# Tuning a nanobody against a KTSC domain-containing protein

A glutamate in a target loop stood out at this site, because the starting nanobody reached it from both CDR1 and CDR3. Nearby, CDR2 gathered around an aspartate on a target helix. The target was a KTSC domain-containing protein from a Caulobacteraceae bacterium.

Target sequence: MTDPKRVLENRASSSYIAEYSAPKIELADLDKLQQLRHLNLNKKIETKLQEIKKEYDELVELNDWNNFVDTFECRVECEVGQTYYLYEDISEDVRQFYPNGRKFLSIVHPDEFRIKYKYHGASKINSFGFFEKYN

Starting nanobody: QVQLQESGGGLVQAGGSLRLSCAASGTIFRLHKWGWYRQAPGKQREWVAGISRLGRTTYADFVKGRFTISRDNAKNTVFLQMNSLKPEDTAVYYCNRRGGPGGGGDGPWGKGTQVTVSS

A model of the two together, with the target as the first chain:
């Protein structure tokens, strides 16, 4: 039996505290305090799990983006904080030797190119050396 | 400016092993792909192996599992472990800030390290 499932099953509606009586604490009040602590702890656990899932999803997205950026040629010096633009040349001339075109990074903004490349977005290198999507 | 120092070459009998090293300076090593290339007398320089920033490795077909590229970002160094060496592996070996088969576009190149495999 998995203890986490047992812990989660009875918590959605049991947070009413109006019956709690302070400043006098009796044995019945201790039971209510324990019930409130268990409910609050389960809420805290659920919140933390959602935070971890969000962080996990962000790391997966970061990894996928870096795998994508790794398919691009980079002939320029890479610097932390520098923005790089992702381009793909899909012209007929290039496809003769590279059937799927050529993908490359550039420091040149898409508005500055006279030749229209397929634009895949921008990326900035963070202090840990990962490319992050840049908007 | 990028400076590259290859080392670890030498004379070895066929079937032997060598480990090449390439120390890089003048660049932020960890942010780049790295690769090994070789040039035999009278031939064009050819790509041997590459390693991405994330550690993914690629190899030329002639390697056939005999070589392993690796990197150590703390030492700014890329390595090539060469096993089961053959006389046709005789060449000067170079590293470069390119991890792919397109040959060296972004220089500079170092002096390289000579690998000679006797039969």
């Amino acid at each position: 039996m998995t203890d986490p499932k047992r812990v989660l099953e009875n918590r959605a509606s049991s947070s009413y505290i109006a019956e709690y009586s302070a400043p006098k604490i009796e044995l019945a009040d201790l039971d209510k305090l324990q019930q409130l602590r268990h409910l609050n702890l389960n809420k805290k656990i659920e919140t933390k799990l959602q935070e971890i899932k969000k962080e996990y999803d962000e790391l997966v997205e970061l990894n996928d983006w870096n795998n994508f950026v790794d398919t691009f040629e980079c002939r320029v010096e890479c610097e932390v904080g520098q923005t790089y633009y992702l381009y793909e040349d899909i012209s007929e001339d290039v496809r003769q030797f590279y059937p799927n075109g050529r993908k490359f990074l550039s420091i040149v903004h898409p508005d500055e190119f006279r030749i229209k490349y397929k634009y895949h977005g921008a990326s900035k290198i963070n202090s840990f050396g990962f490319f992050e999507k840049y908007n | 400016q990028v400076q590259l120092q290859e080392s670890g070459g030498g004379l070895v009998q066929a079937g032997g092993s060598l480990r090449l090293s390439c120390a890089a300076s003048g660049t932020i090593f960890r942010l780049h792909k790295w690769g090994w290339y070789r040039q035999a007398p009278g031939k064009q320089r050819e790509w041997v192996a590459g390693i991405s920033r994330l550690g993914r490795t690629t190899y030329a077909d002639f390697v056939k599992g005999r070589f392993t590229i690796s990197r150590d970002n703390a030492k700014n160094t890329v390595f090539l472990q060469m096993n089961s060496l053959k006389p046709e592996d005789t060449a000067v070996y170079y590293c470069n800030r390119r991890g792919g088969p397109g040959g060296g576009g972004d220089g500079p190149w170092g002096k390289g390290t000579q690998v000679t495999v006797s039969s």

All structures and binding effects described here were computed rather than measured. Numbering runs sequentially along each chain, without an antibody scheme. Each mutant was made from, and compared with, the best nanobody so far, called the reference.

## 1. Position 33

Changing lysine 33 to tyrosine in CDR1 had a strongly negative predicted effect. Lys33 had hydrogen-bonded to the backbone of target Asp70 and Phe72, and the mutant could not be placed reliably. A rigid aromatic ring probably substituted poorly for a flexible, positively charged donor beside those carbonyls.

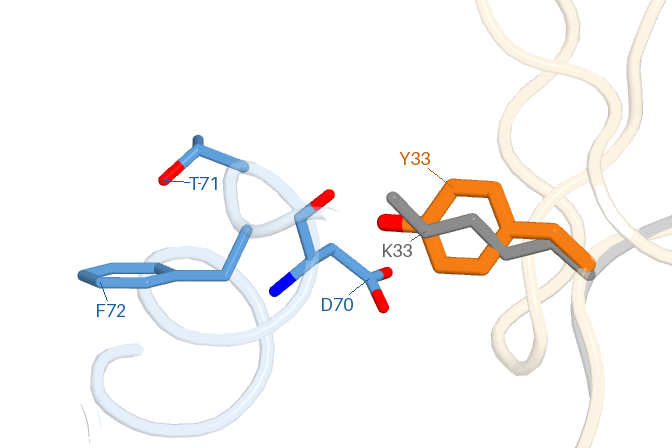
Lysine 33 to tyrosine, overlaid on the reference pose, with the old side chain gray, the new one orange and target Asp70, Thr71 and Phe72 blue. Only one of the repeated predictions is pictured each time, with dashes for its possible hydrogen bonds; only those that persist from model to model count as bonds in the text.

## 2. Positions 33 and 54

Lysine 33 to arginine, with leucine 54 to glycine in CDR2, was expected to hurt badly. No dependable pose emerged to show what became of the backbone bonds from position 33. Glycine removed the side chain that had rested against target Asn66, but neither change could be blamed separately.

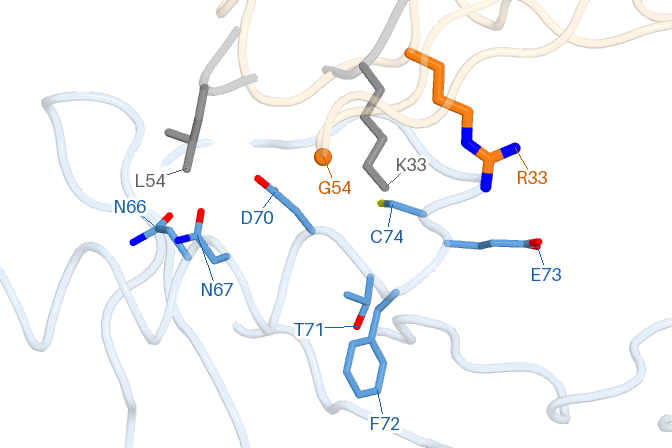
Lysine 33 to arginine and leucine 54 to glycine, near target Asn66, Asp70 and Phe72.

## 3. Position 28

For isoleucine 28 to asparagine in CDR1, the predicted effect was positive, and this mutant became the reference. Ile28 had bonded to target Glu77 only through its backbone. Asn28 kept that bond, packed against Glu77, and added hydrogen bonds to Glu77 and the backbone of target Cys78. Its amide apparently satisfied polar groups that a hydrocarbon could not. Elsewhere, binder Arg98 gained a salt bridge to target Glu73, while binder Leu31 lost contact with target Ile125.

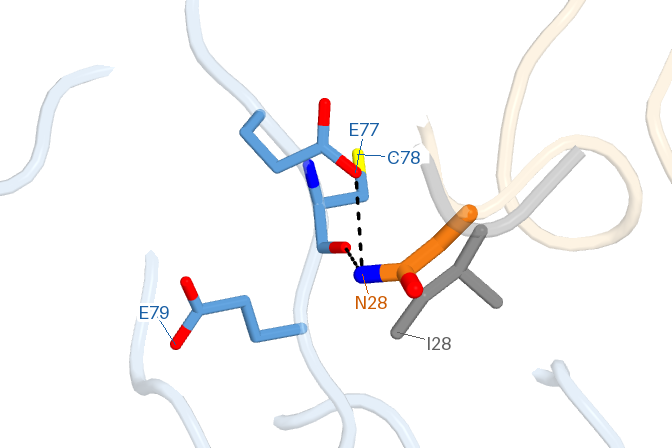
Isoleucine 28 to asparagine, beside target Glu77, Cys78 and Glu79.

## 4. Positions 30, 53 and 98

Together, arginine 30 to threonine, arginine 53 to tryptophan and arginine 98 to lysine had a large negative predicted effect, leaving no trustworthy pose. Arg30 had only grazed the target, and Arg98 had paired with target Glu73. Arg53 had done more, bonding to target Asn66, Asp70 and Gly129 and lying against Phe131. Losing that polar network was a plausible cause, though it was not isolated.

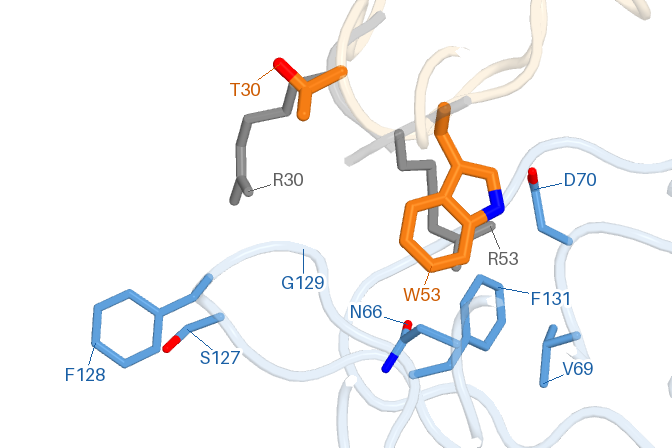
Arginine 53 to tryptophan and arginine 30 to threonine, with target Asn66, Asp70, Gly129 and Phe131.

## 5. Positions 30 and 32

Arginine 30 to phenylalanine plus histidine 32 to asparagine, both in CDR1, was expected to hurt. His32 had packed against target Glu77 and Cys78 and bonded to the Cys78 backbone, whereas Asn32 hardly reached either. Binder Asn28 also lost its hydrogen bonds to that loop. New packing by Phe30 on target Gly129, and by binder Leu54 on the target helix, seemingly did not compensate.

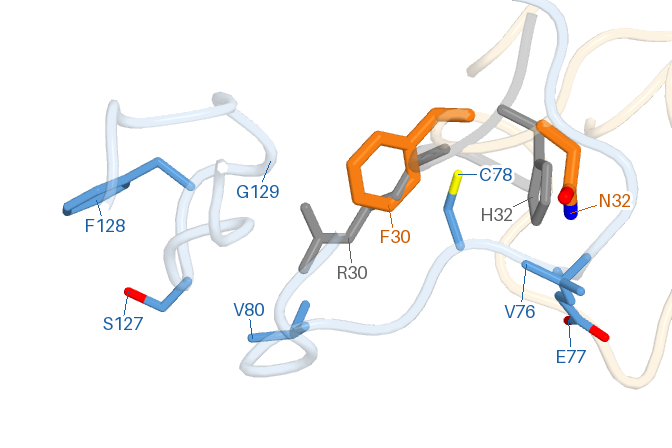
Histidine 32 to asparagine and arginine 30 to phenylalanine, near target Glu77, Cys78 and Gly129.

## 6. Positions 28, 32 and 33

This mutant combined asparagine 28 to arginine, histidine 32 to arginine and lysine 33 to asparagine, and the predicted effect was strongly negative. All three original residues had hydrogen-bonded to target backbone. The arginines might have seemed suited to target Glu77, but without a credible pose, their contacts remained unknown.

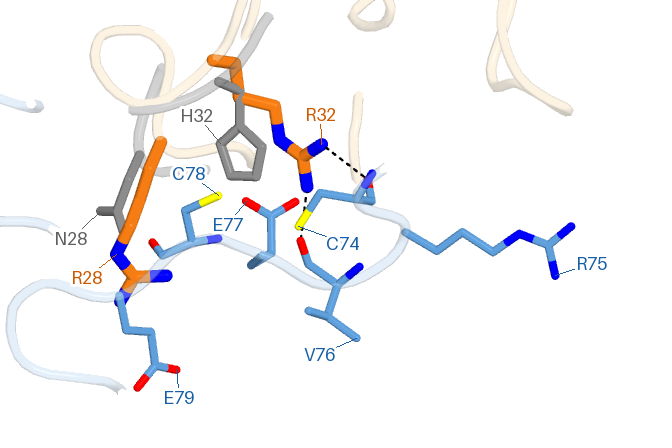
Histidine 32 to arginine and asparagine 28 to arginine, along target Cys74 through Glu79.

## 7. Positions 27 and 28

Threonine 27 to tyrosine with asparagine 28 to serine was expected to hurt considerably. Both original residues had hydrogen-bonded to target Glu77, and both replacements merely brushed it. Serine may have been too short, or tyrosine too bulky. Binder Arg98 also lost its salt bridge, although binder Arg56 gained a hydrogen bond to target Asn67.

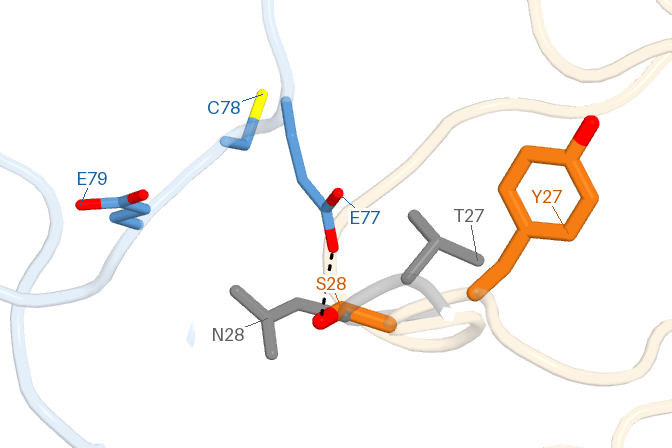
Asparagine 28 to serine and threonine 27 to tyrosine, beside target Glu77, Cys78 and Glu79.

## 8. Positions 32 and 98

Pairing histidine 32 to tyrosine with arginine 98 to lysine gave a strongly negative predicted effect and no reliable placement. Lysine preserved the charge that had faced target Glu73. Tyrosine kept a ring but lacked histidine's ring nitrogens, so it may have failed to bond to target Cys78.

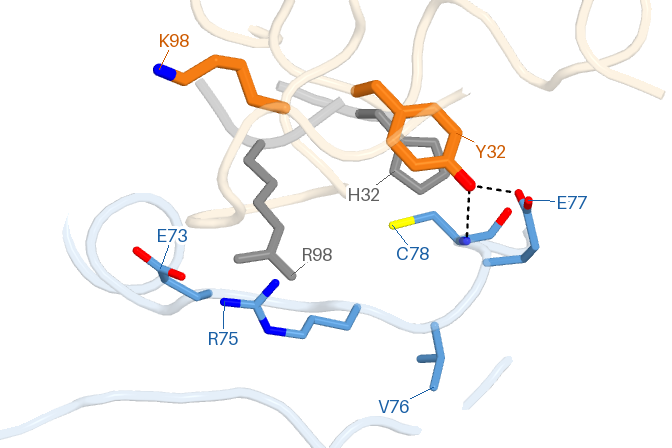
Histidine 32 to tyrosine and arginine 98 to lysine, with target Glu73, Arg75, Glu77 and Cys78.

## 9. Position 31

Leucine 31 to phenylalanine in CDR1 had an essentially neutral predicted effect and was not kept. The ring retained leucine's contacts with target Cys78, Glu79 and Gly129 and also reached the hydrophobic Val80 and Ile125. CDR2 gained contacts with the target helix, but binder Arg53 lost its salt bridge to Asp70 there, and binder Lys33 its bond to target Phe72. Gains and losses may have cancelled.

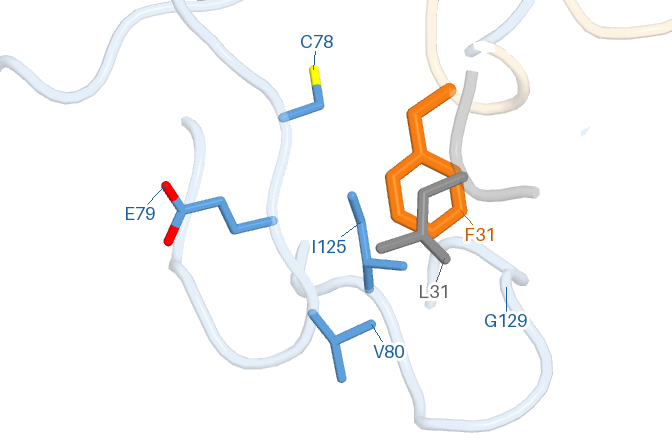
Leucine 31 to phenylalanine, among target Cys78, Val80, Ile125 and Gly129.

## 10. Positions 98 and 102

In CDR3, arginine 98 to asparagine with glycine 102 to proline was expected to help, and both entered the reference. Arg98 had paired with target Glu73 but also sat near the like charge of target Arg75. Asn98 made no persistent contact in this mutant. Pro102 settled against target Tyr98, where glycine had made no lasting contact, and the backbone of binder Gly103 bonded to target Glu73. Less repulsion, new packing or a stiffer loop could each have contributed.

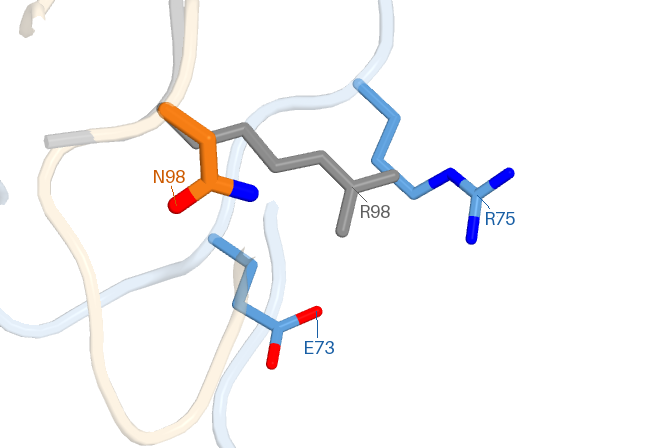
Arginine 98 to asparagine, near target Glu73 and Arg75.

## 11. Positions 31, 32 and 106

With leucine 31 to phenylalanine, histidine 32 to asparagine and aspartate 106 to leucine, the predicted effect was strongly negative. The pose shifted. Phe31 reached target Val80 and Ile125, but Asn32 scarcely met target Glu77, and binder Asn28 again lost bonds to that loop. In CDR3, Leu106 still touched target Arg75 but could not replace aspartate's salt bridge.

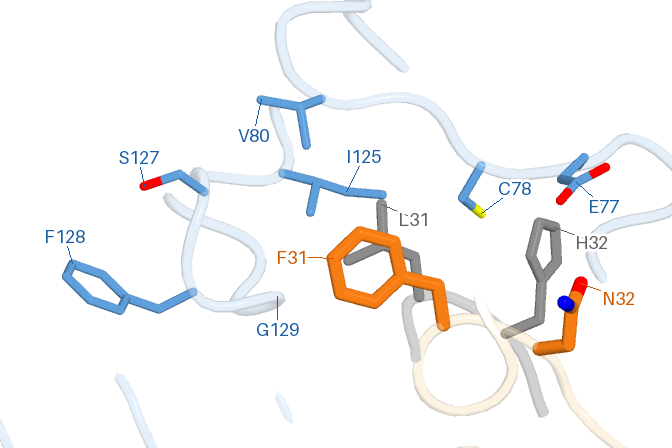
Leucine 31 to phenylalanine and histidine 32 to asparagine, with target Glu77, Cys78, Val80 and Ile125.

## 12. Position 58

Threonine 58 to aspartate in CDR2 was expected neither to help nor to hurt, so the reference stood. Neither residue made lasting contact with the target, which probably explained the indifference.

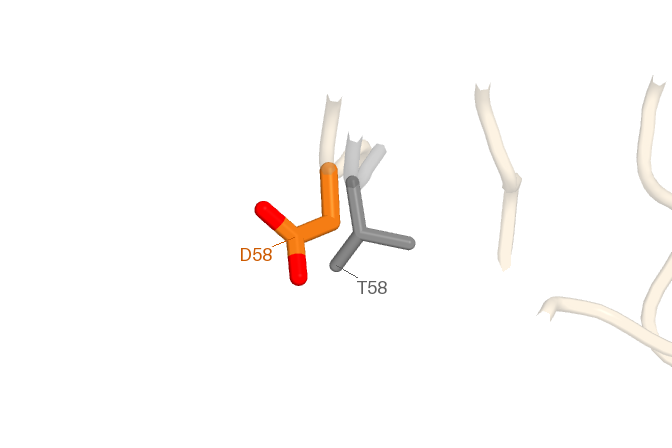
Threonine 58 to aspartate, with no target residue close enough to draw.

## 13. Positions 27 and 52

Threonine 27 to serine alongside serine 52 to tryptophan had a large negative predicted effect. Ser27 preserved the hydrogen bond to target Glu77, while Trp52 in CDR2 traded a hydrogen bond to target Asp70 for packing. Suspicion therefore fell on tryptophan, since covering a carboxylate without bonding to it is usually costly.

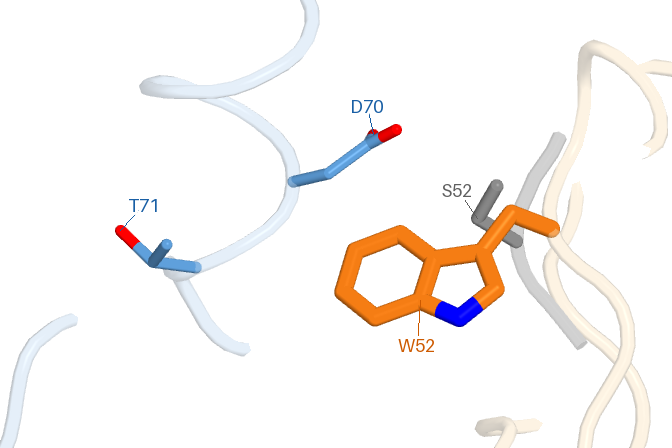
Serine 52 to tryptophan, beside target Asp70 and Thr71.

## 14. Position 106

Aspartate 106 to glutamate left predicted binding about the same and was not carried forward. The longer acid kept the salt bridge to target Arg75, suggesting some tolerance for length. Binder Gly103 lost its backbone bond to target Glu73 at no evident cost.

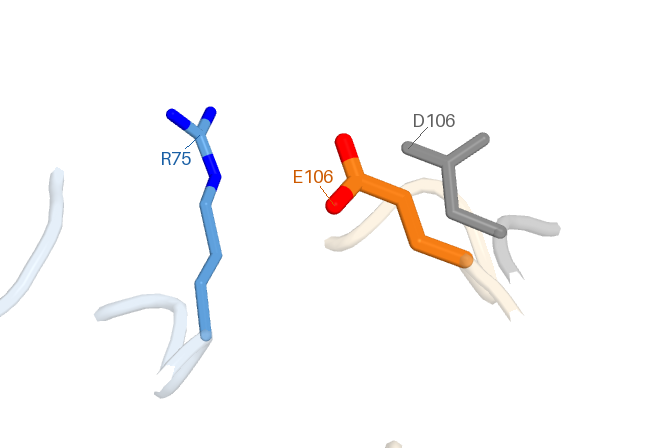
Aspartate 106 to glutamate, next to target Arg75.

## 15. Positions 31, 33 and 100

Combining leucine 31 to phenylalanine, lysine 33 to arginine and glycine 100 to methionine was expected to help, and all three joined the reference. Phe31 again reached target Val80 and Ile125, with CDR2 rearranging as in mutant 9. Arg33 bonded to the backbone of target Asp70 and Thr71, rather than Asp70 and Phe72, and leaned against Glu73. Met100 in CDR3, like the glycine before it, had no stable target contact.

Phe31 alone had been neutral in an earlier reference, and Arg33 had fared badly alongside Gly54. The benefit may therefore have depended on the combination.

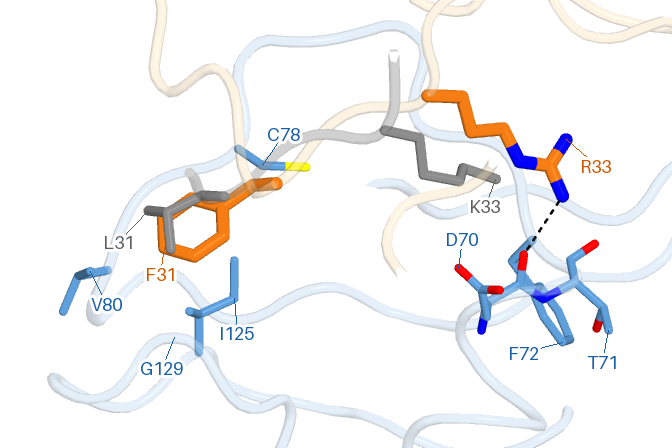
Leucine 31 to phenylalanine and lysine 33 to arginine, with target Asp70, Thr71, Val80 and Ile125.

## 16. Positions 28, 33 and 53

Asparagine 28 to aspartate, arginine 33 to glycine and arginine 53 to aspartate together had a strongly negative predicted effect, with no convincing pose. The original residues had bonded around target Glu77 and Asp70. Removing donors while bringing negative charge toward those acids was probably unfavorable.

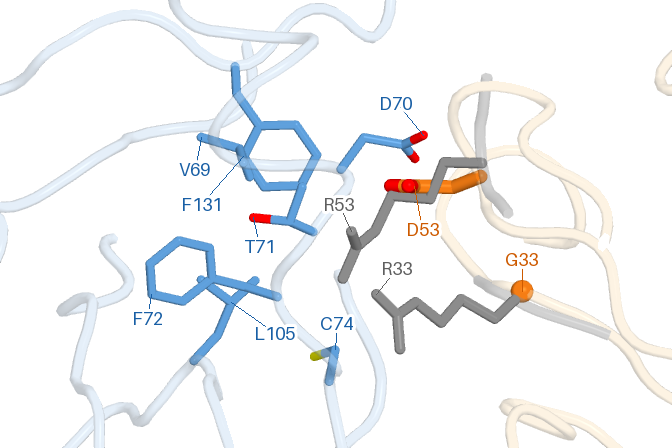
Arginine 53 to aspartate and arginine 33 to glycine, overlaid on the reference pose near target Asp70, Thr71 and Phe131.

## What this target wants from a binder

Mutant 15 was the best overall, carrying Asn28, Phe31, Arg33, Asn98, Met100 and Pro102. Its predicted binding was far better than the starting nanobody's, although the interface was modelled with only moderate confidence.

Final nanobody: QVQLQESGGGLVQAGGSLRLSCAASGTNFRFHRWGWYRQAPGKQREWVAGISRLGRTTYADFVKGRFTISRDNAKNTVFLQMNSLKPEDTAVYYCNRNGMPPGGGDGPWGKGTQVTVSS

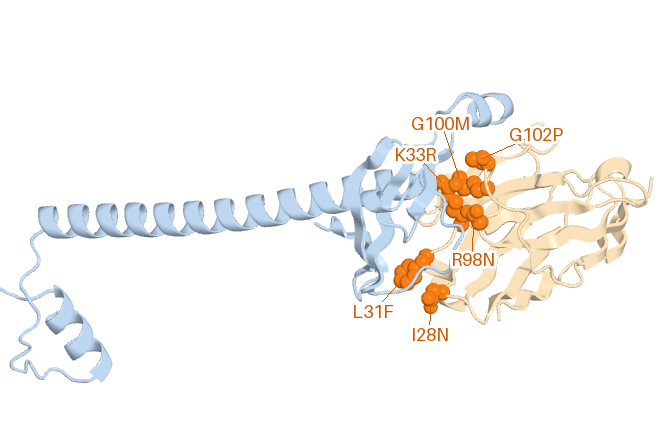
The final complex, with the target pale blue, the binder pale orange and side chains that differ from the start as orange spheres.

The predictions favored hydrogen bonding to the target's Glu77 and Cys78, through a small hydroxyl residue at binder position 27, asparagine at 28 and histidine at 32, with Arg97 supplying a salt bridge. Position 31 suited a hydrophobic side chain. Around target Asp70, they favored a long, positive donor at binder position 33, a small hydroxyl at 52, arginines at 53 and 56, and leucine packing at 54, although 56 and 97 were never varied. In CDR3, they preferred Asn98 together with Pro102, which ended up contacting target Glu73, and Tyr98 and Arg102, respectively. Either acid served at binder position 106.

The predictions argued against tyrosine at 33 and against combinations that replaced His32 or Asn28, put bulk at 52 or 53, or pointed acids toward the target's Asp70 and Glu77.